# Fitting a helical minibinder to a bacterial MmcQ/YjbR protein

The site on this bacterial MmcQ/YjbR family DNA-binding protein poses a problem of mixed chemistry. Its strands and loops expose aromatic rings and methionines among charged side chains. Covering nonpolar surface is generally favorable, but taking water away from a charge is costly unless a partner replaces it.

Target sequence: MTFEQAHEYLLSQPGAIEDRPFGSEVPVYKIGGKMFAYASPNNVPPSITIKLDPLLGQMLRSTYEAVKPGYHMNKEHWNTIALDGSILEDELLSWIDEAYMLVRSKLPKRIREQLQGSSPKS

Starting binder, 73 residues: MMSAEQRAFIIRGLERLLESRVEDISLSQLKFAVWLLFVDTDEAEEIREELSKRGSKEEVYEFIRELLEELRQ

This is the structural model for those sequences.
Amino acid sequence: MTFEQAHEYLLSQPGAIEDRPFGSEVPVYKIGGKMFAYASPNNVPPSITIKLDPLLGQMLRSTYEAVKPGYHMNKEHWNTIALDGSILEDELLSWIDEAYMLVRSKLPKRIREQLQGSSPKS
Amino acid sequence: MMSAEQRAFIIRGLERLLESRVEDISLSQLKFAVWLLFVDTDEAEEIREELSKRGSKEEVYEFIRELLEELRQ
């Protein structure tokens, strides 16, 4: 999966918006005002950093060399994934889904209801 | 509010940024690194606004010192 493919999939999540704080070239992906991912397109290879359940994140870090704890972030939740071709595309897409759903699930109910017709679970 | 563990994590992150002072880091990259420490906190938007007011790396490092003083109280 290329950075451009990951970028498009991240933005395809219902209600997802892109933000670029401080004029940076680092796209940040938010749902309901909360970040669920960001990308580092200028890394070699490019990477994405996503928020995951701590047990899932630990499993991925122990299984895949391409998955490392998020730099400067809560290492239990945040995972940096190198887009080096070592991970199957379908698995990467499913982890992006997990990150999106984790952060969405913790939004206030009224905000989650505003995402009606976009809910991946209900 | 901020848990004791989250607060300790943020303090350590800020201290590392001051100690390393990566010479090639850009102003926007430094601001982003500081902001990342706070993204899971209620203060995230306030921190972003405060960082946006700084026009130099030296001003951001001074802000980091101010944050450390507040967090260590």

All structures here are computed, and every change in binding is a prediction rather than an experimental result.

The binder's helix 2 lies across the site, reaching the target's F22 loop, the strand residues V28, M35 and Y38, and the H72 loop. Helix 1 meets the H72 loop, and helix 3 the F22 loop. Mutations always refer to the binder, and each mutant is compared with the incumbent, the best design so far.

## Helix 2 and its surroundings

R16E+L37A+E69A gives a predicted gain over the starting design. In helix 2, L37 rests against the target's H72, which the smaller alanine only grazes. In helix 1, R16 has no lasting contact, while glutamate just reaches H72. Position 69, in helix 4, stays off the interface. The gain cannot be assigned to one mutation, and all three carry forward.

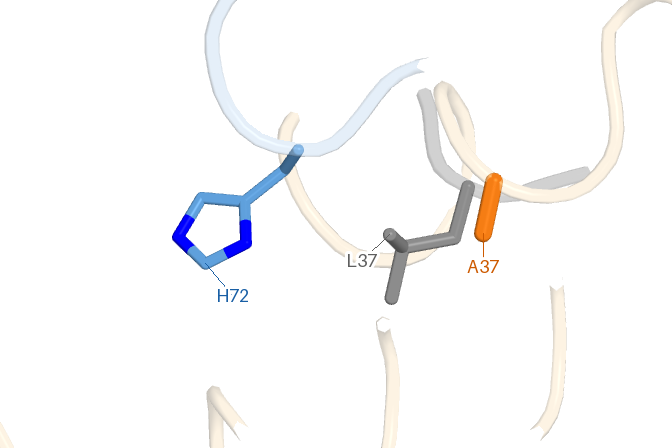
L37A beside the target's H72, with the old side chain gray, the new one orange and target residues blue. Here and below, any dashes link polar atoms that lie close in one sampled model; a bond that most other predictions lack is treated as absent in the text.

E16N+W35M+D40Q is far less likely to bind, by the model, which cannot place it reliably. In the incumbent, W35 spans the target's P21, F22, V28 and M35, while D40, in the following loop, forms a salt bridge with target K51 and a hydrogen bond to W78. Removing a broad ring and a paired charge could each be costly, and the effect of E16N cannot be separated from theirs.

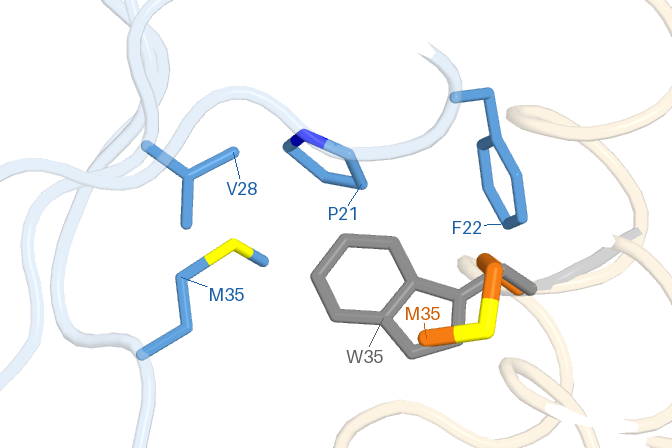
W35M laid onto the earlier design's pose, with target P21, F22, V28 and M35.

F32S+W35I also brings a large predicted loss, with no dependable binding geometry. The incumbent's F32 lies against target P21, F22, V26, V28 and Y38, next to W35. Serine and isoleucine probably leave much of this nonpolar patch uncovered. The incumbent keeps both rings.

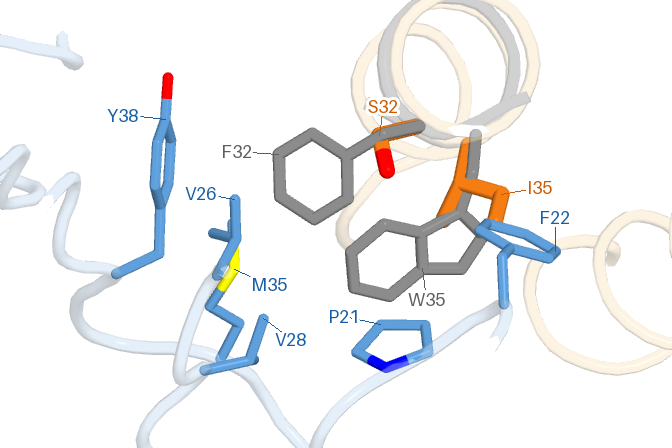
F32S+W35I laid onto the earlier design's pose, with target P21, F22, V26, V28, M35 and Y38.

For I10A+E16S+A44S, the model predicts a loss. Positions 10 and 44, in helices 1 and 3, make no steady target contact before or after, and S16 brushes the target's H72 as glutamate does. Elsewhere, the binder's D40 loses its hydrogen bond to target W78, so the effect may be partly indirect.

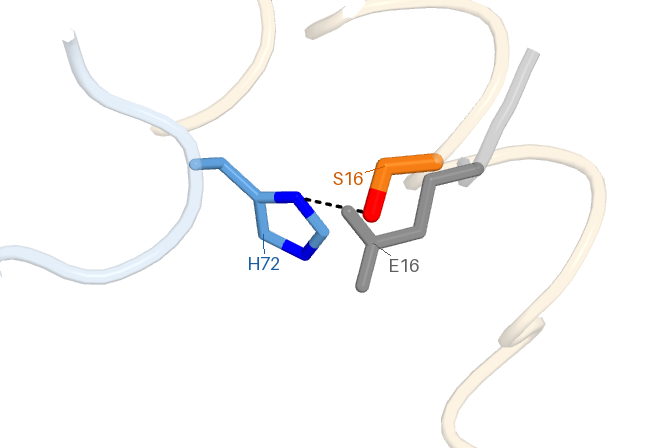
E16S beside the target's H72.

## Helix 3 and the F22 loop

E16Q+R48I is less likely to bind, by the model. Q16 makes fuller contact with the target's H72, but helix 3 gives something up. R48 forms a salt bridge with target D19 and lies along P21 and F22, despite the nearby positive charge of K30. Isoleucine retains only F22. The missing salt bridge is a plausible cause, though position 16 also loses its charge.

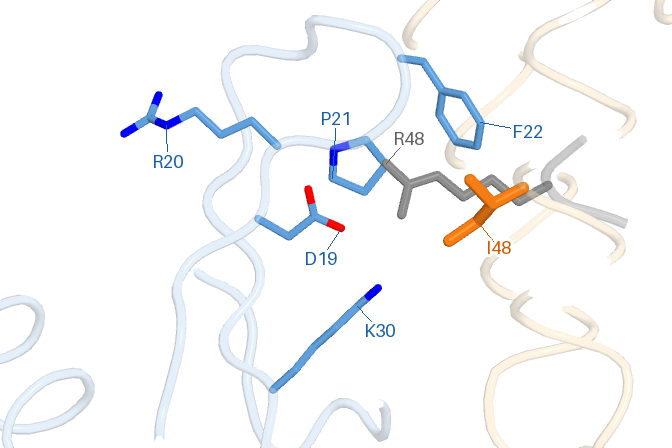
R48I with target D19, R20, P21, F22 and K30.

With E16L+L51Y comes a large predicted loss, and the model finds no convincing complex. The incumbent's L51, in helix 3, sits against the target's F22. Tyrosine may be too bulky there, but leucine at 16 also removes a charge beside target H72, and either could contribute.

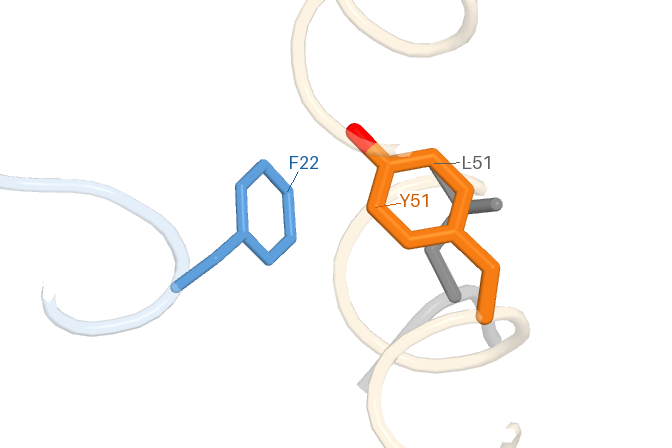
L51Y beside the target's F22.

K31L+R48H yields a predicted loss. In helix 2, leucine touches the target's F22 just as lysine does. H48, shorter than arginine and mostly neutral, keeps F22 but loses D19 and P21. The binder's S28 picks up target S24, while the salt bridge from binder E45 to target K30 disappears. Weaker charge pairing along helix 3 may explain the result.

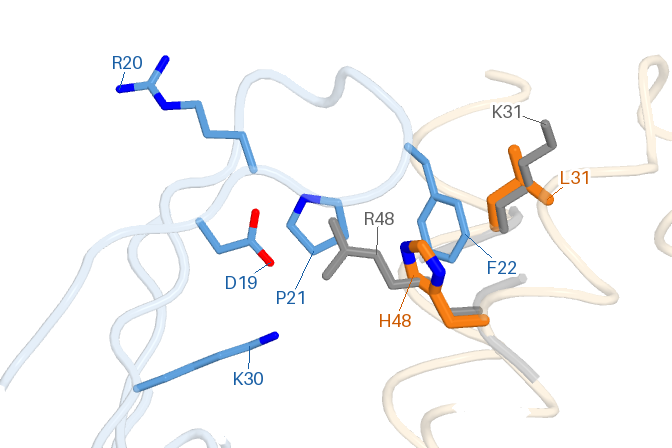
K31L+R48H with target D19, R20, P21, F22 and K30.

L17E+R48K is less likely to bind, by the model, although its local contacts look reasonable. E17, in helix 1, preserves leucine's contact with the target's H72 and adds hydrogen bonds to Y71 and H72. K48 keeps arginine's partners, including D19. Again binder S28 gains target S24, and binder E45 loses target K30. That broken pair, or the cost of partly burying E17, may outweigh the new hydrogen bonds.

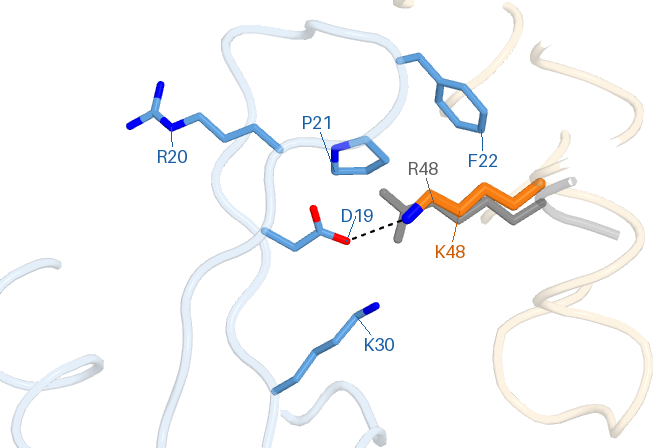
R48K with target D19, R20, P21, F22 and K30.

The model predicts a large loss for D40N+L51Y and cannot settle on a pose. Asparagine has aspartate's shape but lacks the charge to pair with the target's K51. Tyrosine again replaces the binder's leucine beside target F22. Both mutants containing L51Y fare very poorly, as do both that neutralize D40, but neither change is tested alone.

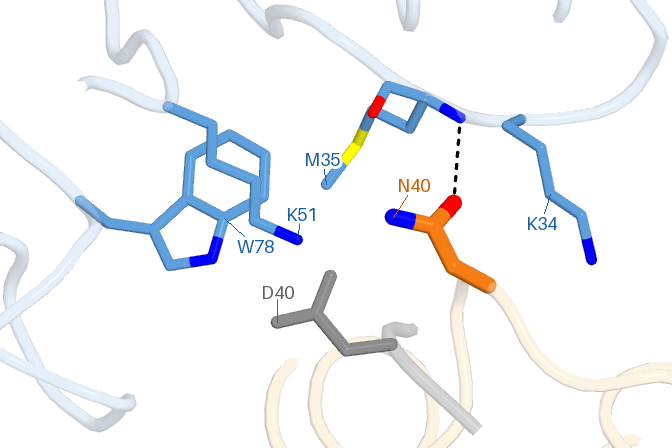
D40N with target K34, M35, K51 and W78.

R48L+L51T produces a predicted loss. Both new side chains still touch the target's F22, but L48 gives up D19 and P21, and threonine offers less nonpolar surface than leucine. Contact with F22 alone seems insufficient for this part of helix 3. The incumbent retains R48 and L51.

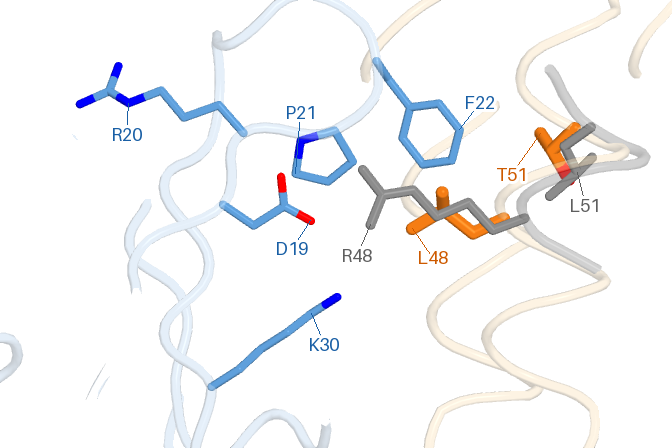
R48L+L51T with target D19, R20, P21, F22 and K30.

## The H72 loop and the edges of the site

E16A, made alone, is less likely to bind, by the model. Glutamate only grazes the target's H72, and alanine has no steady contact. So faint a contact hardly explains the loss. Glutamate's charge or reach may matter, which would also fit the earlier mutants that replace it.

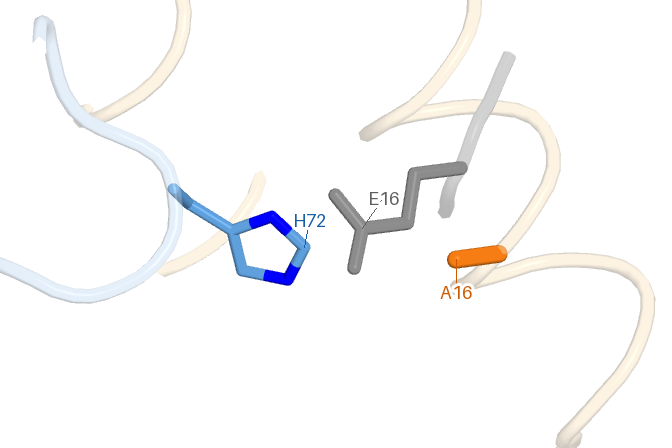
E16A beside the target's H72.

F9V+A33N brings a predicted gain. In helix 1, valine keeps phenylalanine's contact with the target's N74. In helix 2, asparagine settles against H72, which alanine scarcely reaches. The binder's E16 also gains a hydrogen bond to H72. A closer fit around this histidine may be responsible, though the two mutations are not separated. Both enter the incumbent.

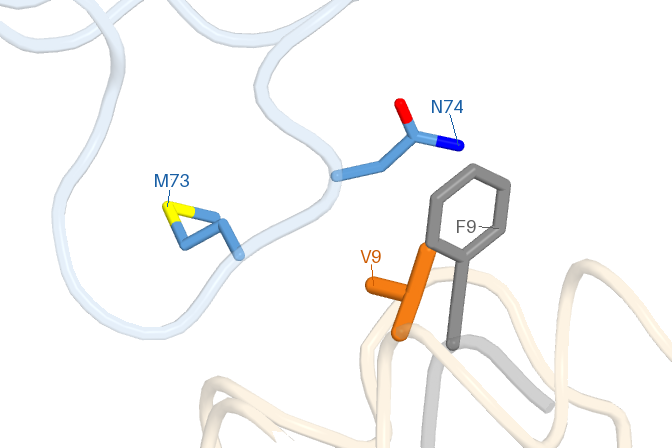
F9V with target M73 and N74.

L36K+V39R suffers a large predicted loss, leaving the model without a reliable placement. The incumbent's L36 lies against target Y38 and M73, and V39, in the loop after helix 2, against M35 and W78. Long, positively charged side chains would probably be crowded and poorly solvated among these rings and methionines.

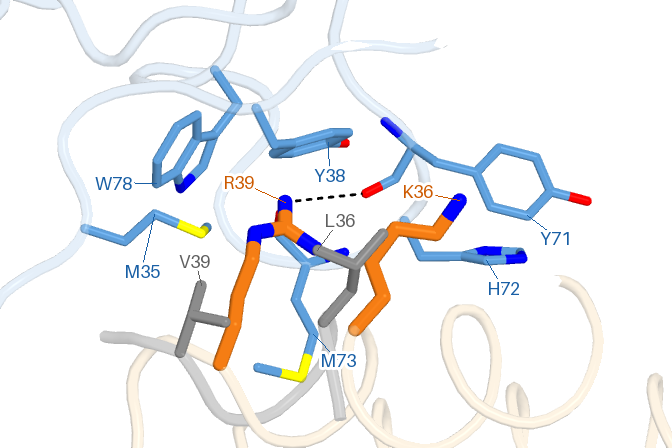
L36K+V39R with target M35, Y38, Y71, H72, M73 and W78.

S28A is more likely to bind, by the model, and carries forward. Serine in helix 2 contacts the target's F22, whereas alanine contacts S24. That exchange does not clearly explain the gain. Alanine favors helices more than serine and has no hydroxyl to strip of water, and either property may help.

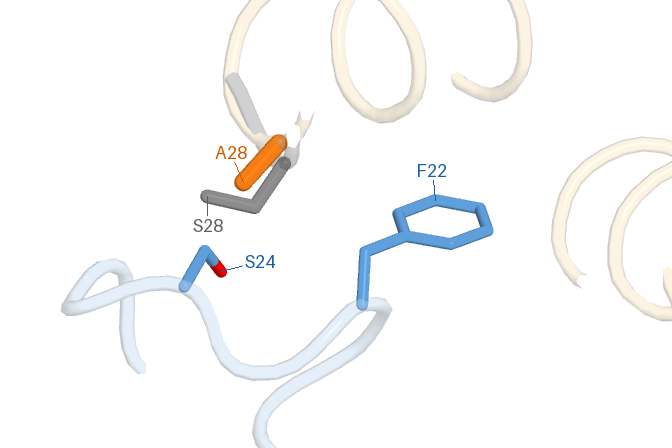
S28A with target F22 and S24.

For I10A+S20E, the result is a predicted gain. Position 10 still has no lasting target contact. Further along helix 1, S20 has none either, but the longer glutamate lies against the target's Y71 and hydrogen-bonds to it. The binder's V9 also picks up target M73. The Y71 interaction is an attractive explanation, though I10A may contribute. Both mutations are kept.

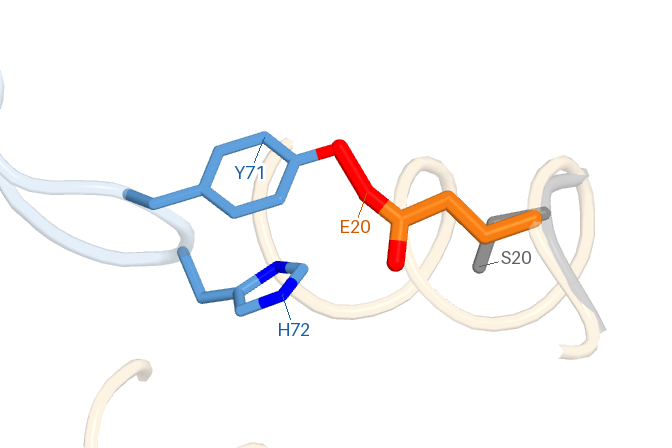
S20E with target Y71 and H72.

E16L on this incumbent gives a predicted loss. By now, E16 lies against the target's Y71 and H72, hydrogen-bonds to both the backbone and side chain of H72, and forms a salt bridge with K75. Leucine retains only a glancing contact with H72. Because this mutation stands alone, it strongly suggests that the position benefits from a carboxylate.

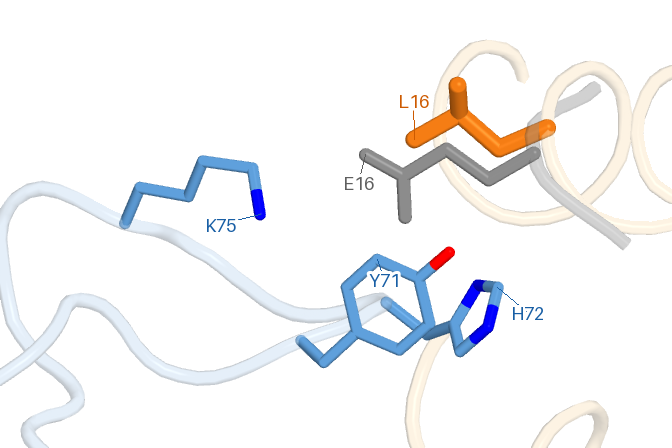
E16L with target Y71, H72 and K75.

V39S+S52E is less likely to bind, by the model. Valine sits against the target's M35 and W78, while serine only skims M35 and M73. In helix 3, E52 makes fuller contact with target F22 than serine does, but the binder's W35 loses target P21. Thinner nonpolar coverage probably outweighs the added contact, though the two mutations share the result.

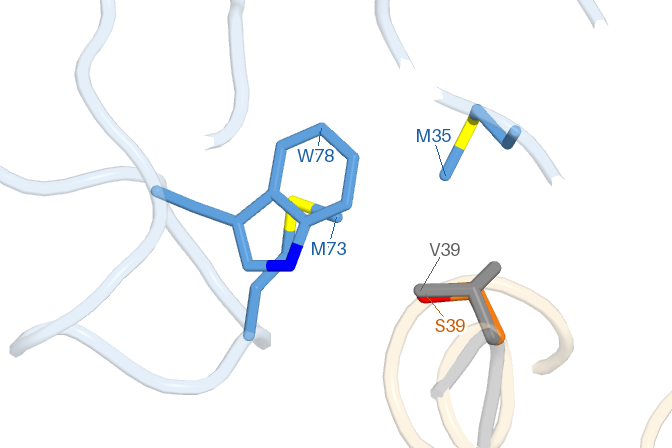
V39S with target M35, M73 and W78.

## The interface as a whole

The best design is the starting binder with F9V+I10A+R16E+S20E+S28A+A33N+L37A+E69A. By the model, it is far more likely to bind than the start, and its interface is predicted with confidence.

Final binder: MMSAEQRAVAIRGLEELLEERVEDISLAQLKFNVWLAFVDTDEAEEIREELSKRGSKEEVYEFIRELLAELRQ

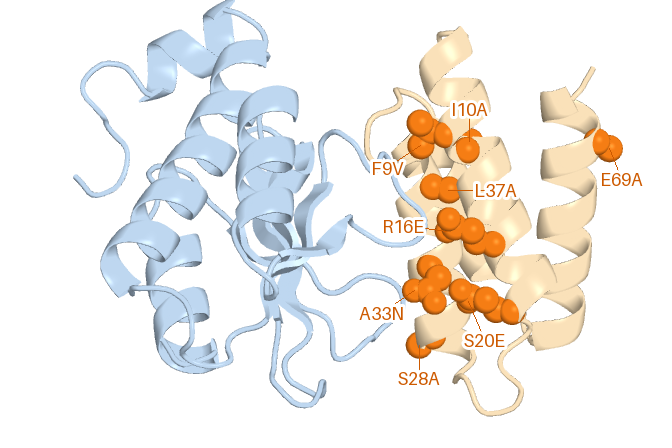
The final complex, with the target pale blue, the binder pale orange and side chains that differ from the start as orange spheres.

The predictions favor a nonpolar center. Aromatic side chains at binder positions 32 and 35 cover the target's F22 loop and neighboring strands. Aliphatic L36 and V39 cover target Y38, M73, M35 and W78, and L51 meets F22. Shrinking these residues, putting charges at 36 and 39, or enlarging 51 to tyrosine all accompany predicted losses, although the evidence comes from combined mutations.

Around that center, the predictions favor matched charges: binder D40 with target K51, E45 with K30, and R48 with D19. Neutral replacements at 40 and 48 are best avoided.

At the target's H72 loop, the model prefers glutamate at binder position 16, a preference backed by single mutations, as is alanine over serine at 28 beside the F22 loop. The best design also has E20 reaching target Y71, L17 and N33 against H72, and a small A37 whose backbone hydrogen-bonds to that of H72. Extra hydrogen bonds alone do not ensure a predicted gain, as the L17E mutant shows. This target appears to favor polar contacts added while the nonpolar center and existing salt bridges stay intact.